# Design review: a minibinder against a DUF2591 domain-containing protein

Target sequence, from a DUF2591 domain-containing protein: MRKFKDVIAEARMVAMLNPLGRNENAAYTERDGEPCCIFGHVLERLGIGIASWEVLNNFTLAELPWADFGFEEPNAYQILWTTKVQAAADNGDAWIIAIAMADATLI

Starting minibinder, 93 residues: MNKELKLNLEEEKEEVKKRVLEIAKKNGFKIEEIEDIRVNSFELEGKEVQFLFVEVVLKSGKSYDVGLFLYMFESIEEALEMLSELLEKERRQ

Predicted complex (target, then binder):
Amino acid sequence: MRKFKDVIAEARMVAMLNPLGRNENAAYTERDGEPCCIFGHVLERLGIGIASWEVLNNFTLAELPWADFGFEEPNAYQILWTTKVQAAADNGDAWIIAIAMADATLI
Amino acid sequence: MNKELKLNLEEEKEEVKKRVLEIAKKNGFKIEEIEDIRVNSFELEGKEVQFLFVEVVLKSGKSYDVGLFLYMFESIEEALEMLSELLEKERRQ
């Protein structure tokens, strides 16, 4: 199984490649399959099935079936970090800022 | 890990821009196509975290924007290695 730290590393990569990116919706993807939030881009980059995106949009990151995606479940720190990043991004922060805020709190 | 890279960009800006230009050239940007290299840094108030924005602006008007979490690196050399990877990925689209 892949480590959940790979999910976190991919989120950092998404932000570094588009530092002023912002969440468009509180959903991973839209009907057209375009990622709508930082973690929607993460799921896309990890190759996690876009075909199930409607179902995925009903769940928080911690609630996702990570084992079905071939990933280990997140630990408590990883849940808190990803929750803080998603909340900041959903509140309108640029992605690089959202990640930096989570890191500043948890590092 | 005590990764606490921090830049005084006002004093180092021109040297950083020169190094970014060299990296851009290595990653396939032609000098004659480049309009400007823009480098800016920001700190989160009270958190001592610094991040860097780098823009490679082309004469066509297209720009390649990347960011770095400076606090994740031990040295400017390490940060610039990541920058090179980021610019390569942006260039390939």

The site was largely hydrophobic. One helical stretch of the target supplied Arg12, Met13, Met16 and Leu17, followed by Pro19 and Leu20 in a loop. Another ran from Ile96 to Ala104, with Ile107 just beyond. The binder met this surface with three strands, their loops and its second helix.

All structures and binding effects described here came from computation, not measurement. Each variant added one binder mutation to the best design so far, and only improvements were carried forward.

## Leucine 44 to aspartate

Leu44, in the binder's first strand, rested against the target's Ala100 and Met101. The complex bearing aspartate was predicted to be looser than the starting one. Asp44 made no lasting contact, probably because a short, charged side chain suited this nonpolar patch poorly.

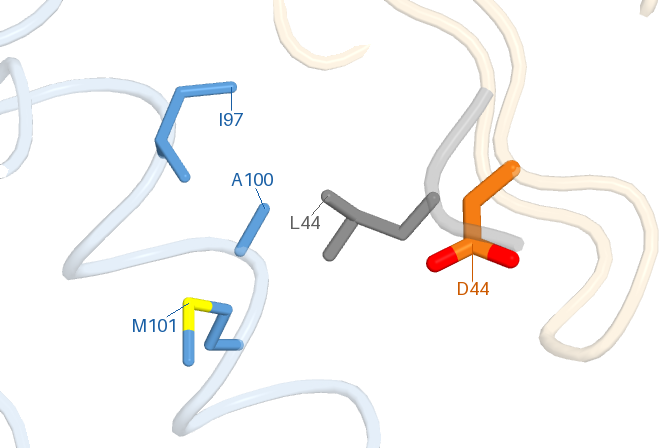
Leucine 44 (gray) to aspartate (orange), with the target's Ile97, Ala100 and Met101 in blue. Each close-up shows one of several predicted models, with close polar atoms joined by dashes; the text follows the consensus of the predictions, so the two can differ.

## Leucine 68 to tryptophan

Leu68, in the third strand, only grazed the target's Met16 and Ile96. With tryptophan in place, modelled binding was much weaker. The binder could not be placed reliably, and one possibility is that the bulky ring disturbed this strand's packing.

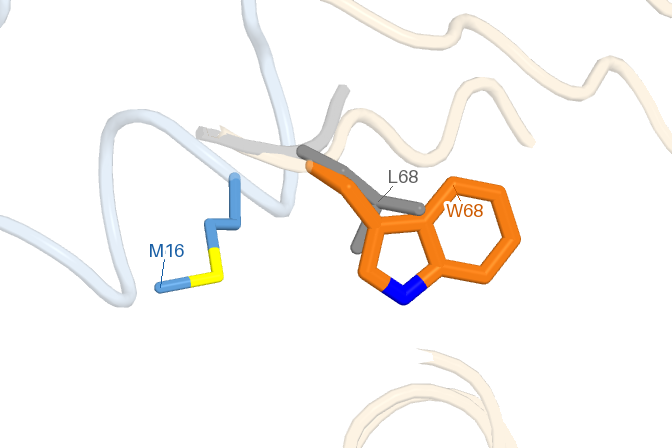
Leucine 68 to tryptophan, with the target's Met16.

## Leucine 86 to phenylalanine

Leu86, in the second helix, lay against the target's Met13, Met16 and Leu17. When phenylalanine was introduced, predicted binding declined sharply. The ring kept those partners and binder Asp65 reached target Pro19, but binder Lys47 and Lys89 lost their contacts. The larger side chain may have shifted how the binder sat.

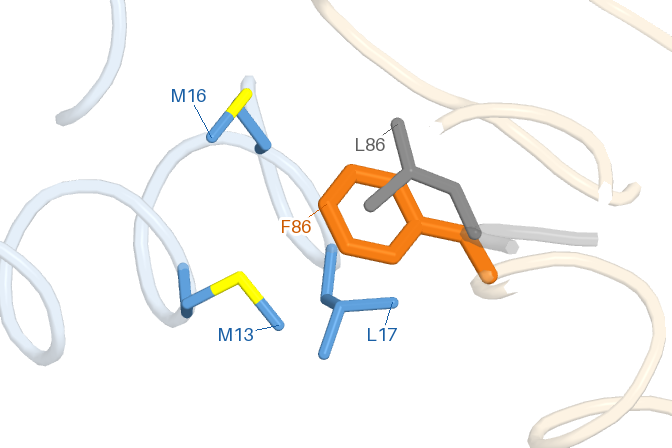
Leucine 86 to phenylalanine, with the target's Met13, Met16 and Leu17.

## Glycine 67 to leucine

Gly67, in the third strand, formed a backbone-to-backbone hydrogen bond with the target's Met16. With a change to leucine, binding was expected to be far poorer. No dependable complex emerged, suggesting that the close approach of the backbones left no room for this side chain.

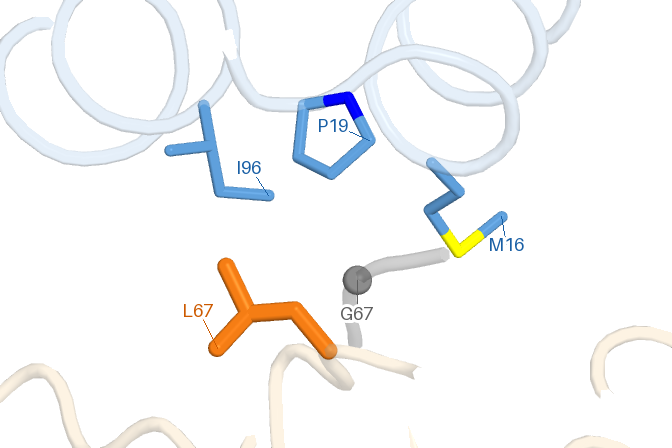
Glycine 67 to leucine, with the target's Met16, Pro19 and Ile96.

## Glutamate 90 to methionine

Glu90, in the second helix, touched the target's Leu17. In the methionine mutant, predicted binding was preserved, and the starting design stayed in place. Met90 met the same residue, so a flexible nonpolar chain apparently offered little over glutamate.

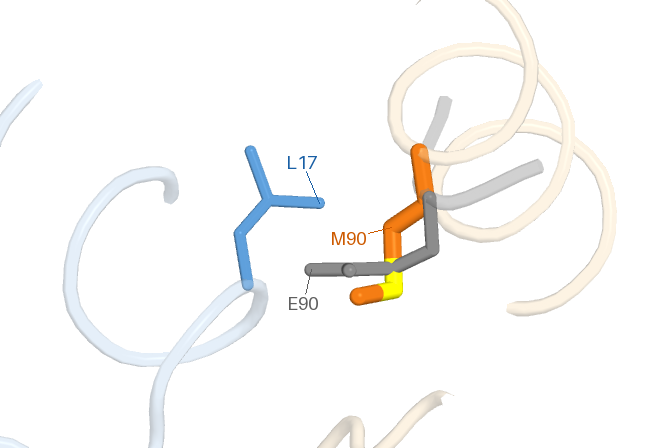
Glutamate 90 to methionine, with the target's Leu17.

## Phenylalanine 69 to alanine

Phe69, in the third strand, bridged the target's two helical stretches through Arg12, Met16, Ile96 and Ile99. The complex bearing alanine was computed to be looser. Ala69 held no steady contact, and binder Leu44 and Val49 also lost contacts, suggesting that the ring helped seat the other strands.

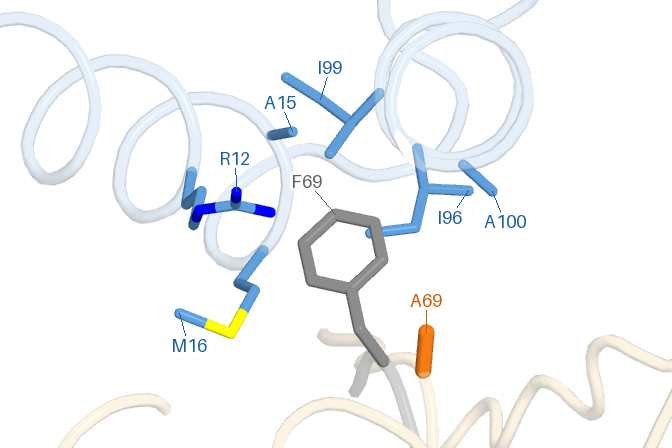
Phenylalanine 69 to alanine, with the target's Arg12, Met16, Ile96 and Ile99.

## Glutamate 45 to lysine

Glu45, in the loop after the first strand, had no consistent partner on the target. With lysine in place, predicted binding was stronger, and the mutation was carried forward. Lys45 lay against target Ala104 and hydrogen-bonded to the backbone of Ala104 and Ile107. Binder Leu44 also reached target Ala104 and binder Phe69 reached target Ala15, while binder Lys89 left target Met13. Lysine probably helped because it is long and, unlike glutamate, can donate hydrogen bonds to carbonyls near a helix end.

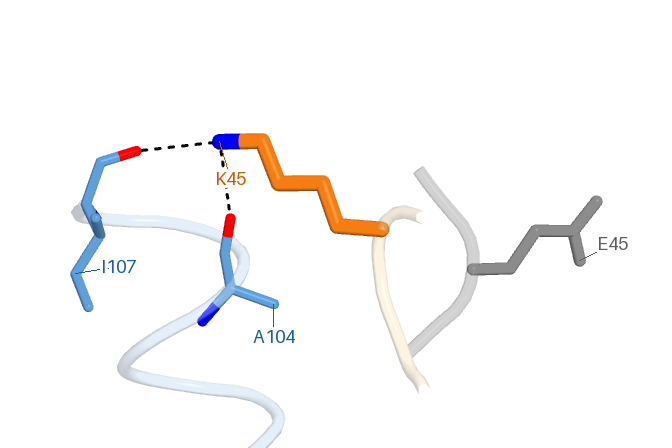
Glutamate 45 to lysine, with the target's Ala104 and Ile107 and the earlier binder superimposed on the new pose.

## Glutamate 90 to leucine

In the Lys45 design, binder Glu90 still touched the target's Leu17. When leucine was introduced, modelled binding improved, making this the best design so far. Leu90 kept the same partner, while binder Phe69 lost target Ala15. Leucine's branched shape may have fitted better than methionine had, although the two were tried in different backgrounds and the contacts did not explain the difference.

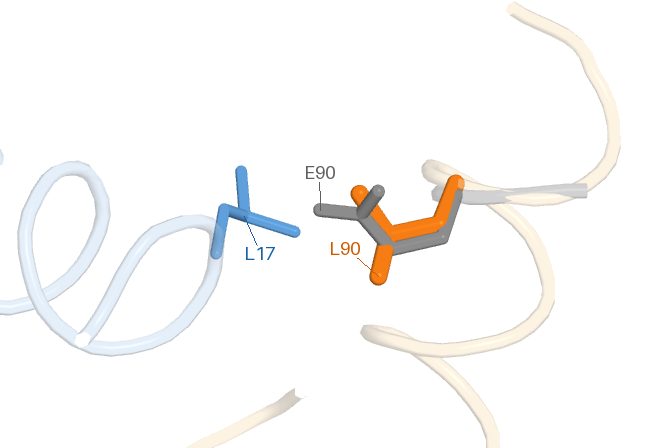
Glutamate 90 to leucine, with the target's Leu17.

## Valine 66 to tyrosine

Val66, in the third strand, brushed the target's Met16 and Pro19. With a change to tyrosine, binding was expected to be much poorer. The ring stayed just as peripheral, while binder Leu44 lost target Ala104 and binder Lys45 lost its bond to target Ile107. The added bulk may have displaced the strands.

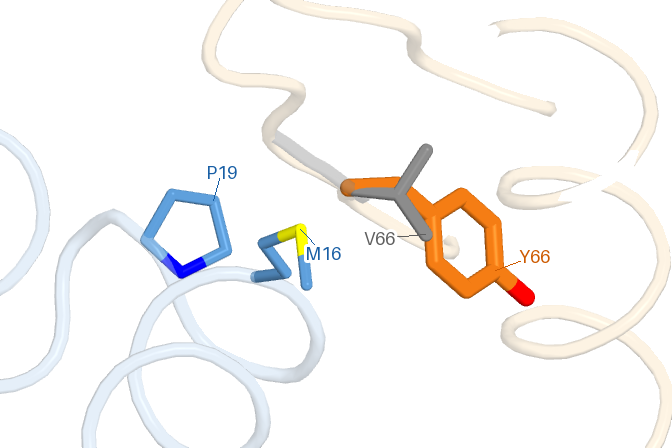
Valine 66 to tyrosine, with the target's Met16 and Pro19.

## Leucine 44 to asparagine

Binder Leu44 now covered the target's Ala100, Met101 and Ala104. In the asparagine mutant, predicted binding was greatly diminished. Asn44 only skimmed Ala104, and neighbouring Lys45 lost its packing and hydrogen bonds. As with aspartate, a polar group seemed unable to replace leucine's hydrophobic contact.

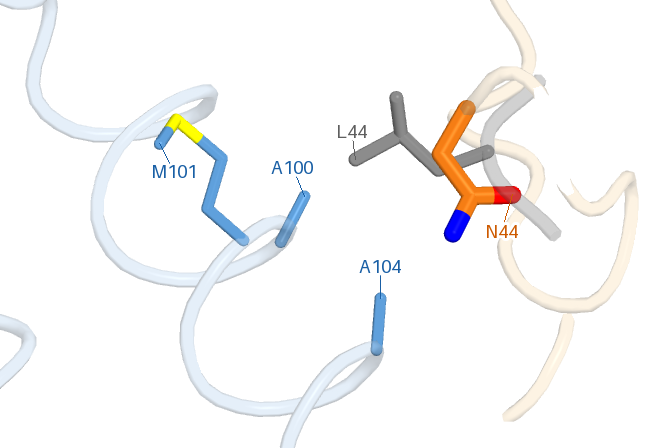
Leucine 44 to asparagine, with the target's Ala100, Met101 and Ala104.

## Valine 66 to tryptophan

Binder Val66 lay at the fringe of the target's Met16 and Pro19. The complex bearing tryptophan was predicted to be far looser. Trp66 remained marginal and contacts shifted elsewhere: binder Phe42 gained target Ile97 and Ala100, binder Phe51 traded target Ala100 for Pro19, and binder Met82 left target Met16. Both large aromatics thus appeared to rearrange the interface while contributing little themselves.

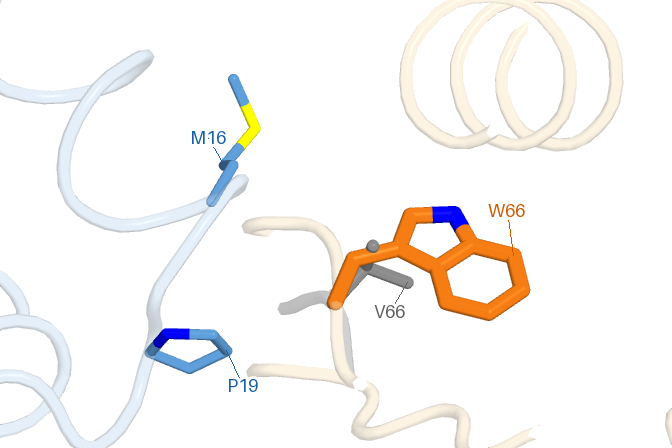
Valine 66 to tryptophan, with the target's Met16 and Pro19.

## Glycine 67 to isoleucine

Binder Gly67 retained its backbone hydrogen bond to the target's Met16. With isoleucine in place, computed binding was much weaker. As with leucine, the binding arrangement was uncertain, consistent with a side chain obstructing the backbones' approach.

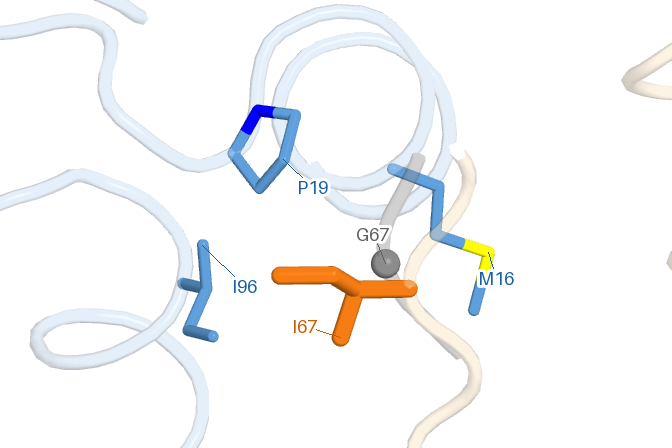
Glycine 67 to isoleucine, with the target's Met16, Pro19 and Ile96.

## Valine 49 to tyrosine

Val49, in the second strand, sat on the target's Ala100 and Ala104. When tyrosine was introduced, predicted binding declined. Tyr49 exchanged Ala100 for target Asp103, and binder Lys45 and Tyr71 lost their interactions with target Ile107. The ring was probably too large to sit closely over the alanines.

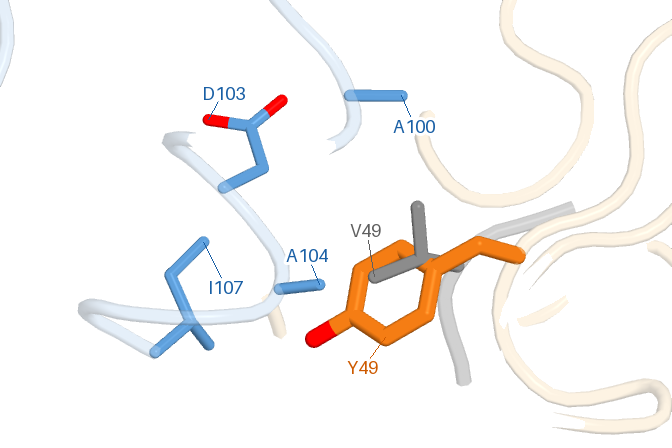
Valine 49 to tyrosine, with the target's Ala100, Asp103, Ala104 and Ile107.

## Lysine 89 to isoleucine

Lys89, in the second helix, leaned on the target's Leu17. With a change to isoleucine, binding was expected to be poorer. Ile89 kept that contact, while binder Phe51 gained target Ile97 and binder Leu44 lost target Ala104. These shifts offered no clear explanation.

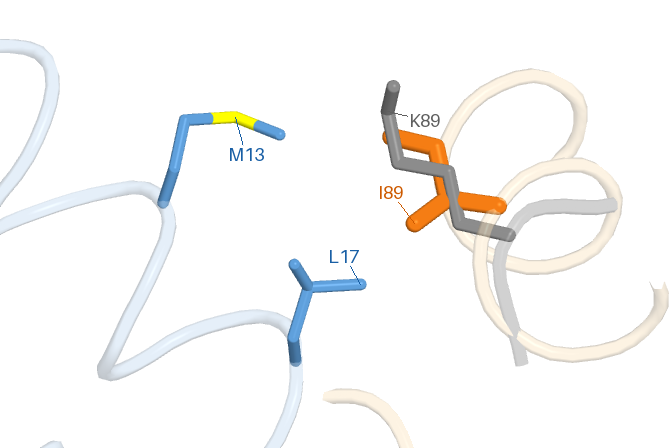
Lysine 89 to isoleucine, with the target's Met13 and Leu17.

## Tyrosine 71 to lysine

Tyr71, in the loop after the third strand, hydrogen-bonded to the target's Asp103 and lay against both it and Ile107. In the lysine mutant, modelled binding was severely diminished. No trustworthy placement was found. Although lysine could in principle pair with aspartate, charge apparently did not substitute for the ring and its hydroxyl.

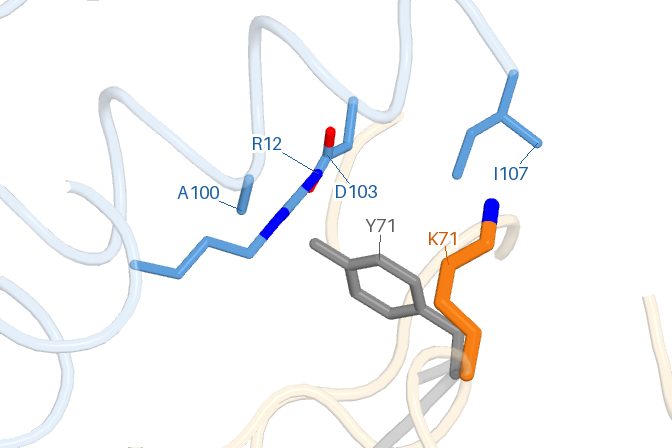
Tyrosine 71 to lysine, superimposed on the earlier design's pose, with the target's Arg12, Ala100, Asp103 and Ile107.

## Phenylalanine 69 to proline

Binder Phe69 still spanned the target's Arg12, Met16, Ile96 and Ile99. The complex bearing proline was predicted to be looser. Pro69 kept only Met16 and Ile96, and binder Leu44 slid from its usual partners to target Ile97. The smaller ring probably filled only part of the space.

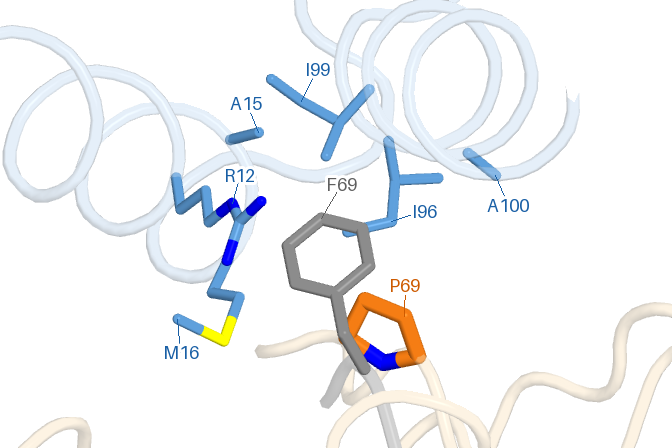
Phenylalanine 69 to proline, with the target's Arg12, Met16, Ile96 and Ile99.

## Phenylalanine 69 to alanine, alongside Lys45 and Leu90

The same bridging ring was again replaced by alanine, this time in the binder carrying Lys45 and Leu90. With this mutation in place, predicted binding was much weaker. Ala69 merely grazed target Ile96, and binder Leu44 lost its partners. The retained mutations evidently did not compensate for the missing ring.

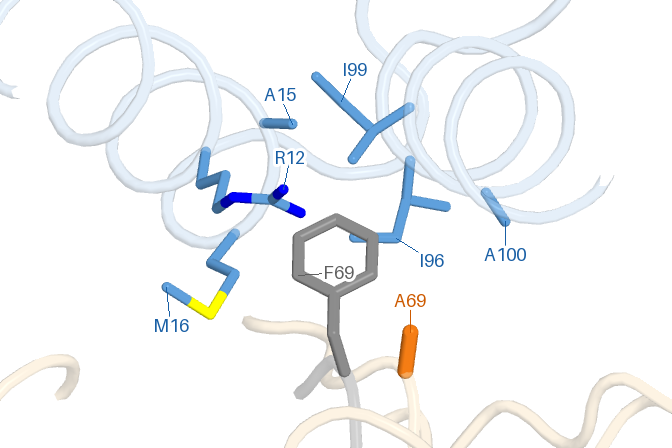
Phenylalanine 69 to alanine, with the target's Arg12, Met16, Ile96 and Ile99.

## Phenylalanine 51 to tryptophan

Phe51, in the second strand, contacted the target's Ile96 and Ala100. When tryptophan was introduced, computed binding held steady, and the mutation was not kept. Trp51 had the same partners, and binder Met82 gained target Met13. Extra ring area seemed tolerated but unhelpful.

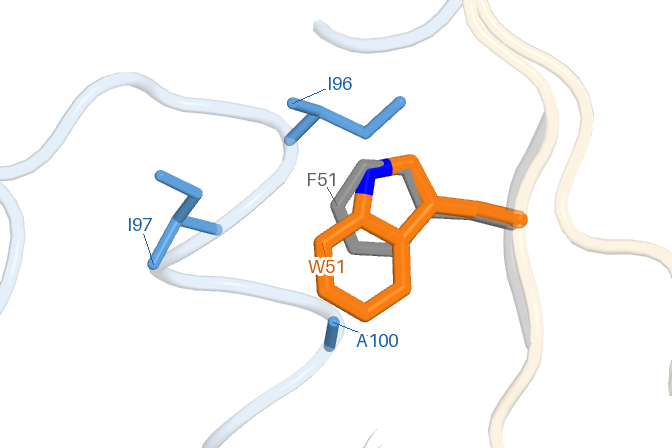
Phenylalanine 51 to tryptophan, with the target's Ile96, Ile97 and Ala100.

## Phenylalanine 51 to isoleucine

Binder Phe51, over the target's Ile96 and Ala100, was next changed to isoleucine. With this change, binding was expected to be better, and the mutation was retained. Ile51 kept both partners, while binder Lys45 lost its bond to target Ile107. A compact aliphatic group may have fitted more comfortably than either aromatic, though the contacts alone did not account for the gain.

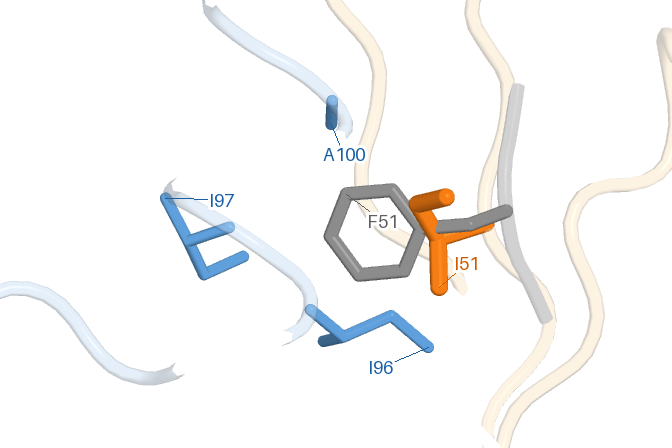
Phenylalanine 51 to isoleucine, with the target's Ile96, Ile97 and Ala100.

## The design with Lys45, Ile51 and Leu90

Best design overall: MNKELKLNLEEEKEEVKKRVLEIAKKNGFKIEEIEDIRVNSFELKGKEVQILFVEVVLKSGKSYDVGLFLYMFESIEEALEMLSELLEKLRRQ

This design combined glutamate 45 to lysine, phenylalanine 51 to isoleucine and glutamate 90 to leucine. It was predicted to bind far better than the start, and its interface was modelled with confidence.

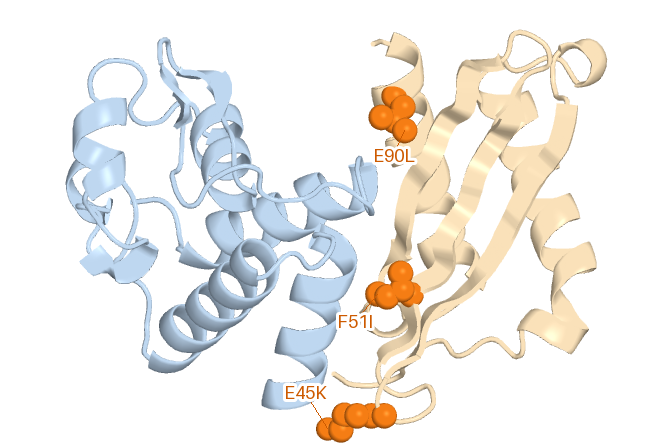
The final complex, with the target pale blue, the binder pale orange and side chains that differ from the start as orange spheres.

## What this target wants from a binder

The predictions favored a closely fitted hydrophobic interface with a few hydrogen bonds. At its centre, the binder did best with glycine at 67 against the backbone of target Met16, phenylalanine at 69 between the target's helices, and tyrosine at 71 against target Asp103 and Ile107.

Around these, the models preferred moderately sized aliphatic residues: binder Leu44, Val49 and Ile51 along the target's Ile96 to Ala104 helix, and binder Leu86 and Leu90 around target Leu17. Lysine was favored at binder position 45, where it reached the backbone of target Ala104. It also outperformed isoleucine at 89, despite lying near the like-charged target Arg45 in the final model.

The predictions argued against short polar residues at binder position 44, bulky side chains at 67, smaller ones at 69 and lysine at 71. They also disfavored aromatics at 49, 66, 68 and 86, suggesting that fit mattered more on this surface than added hydrophobic bulk.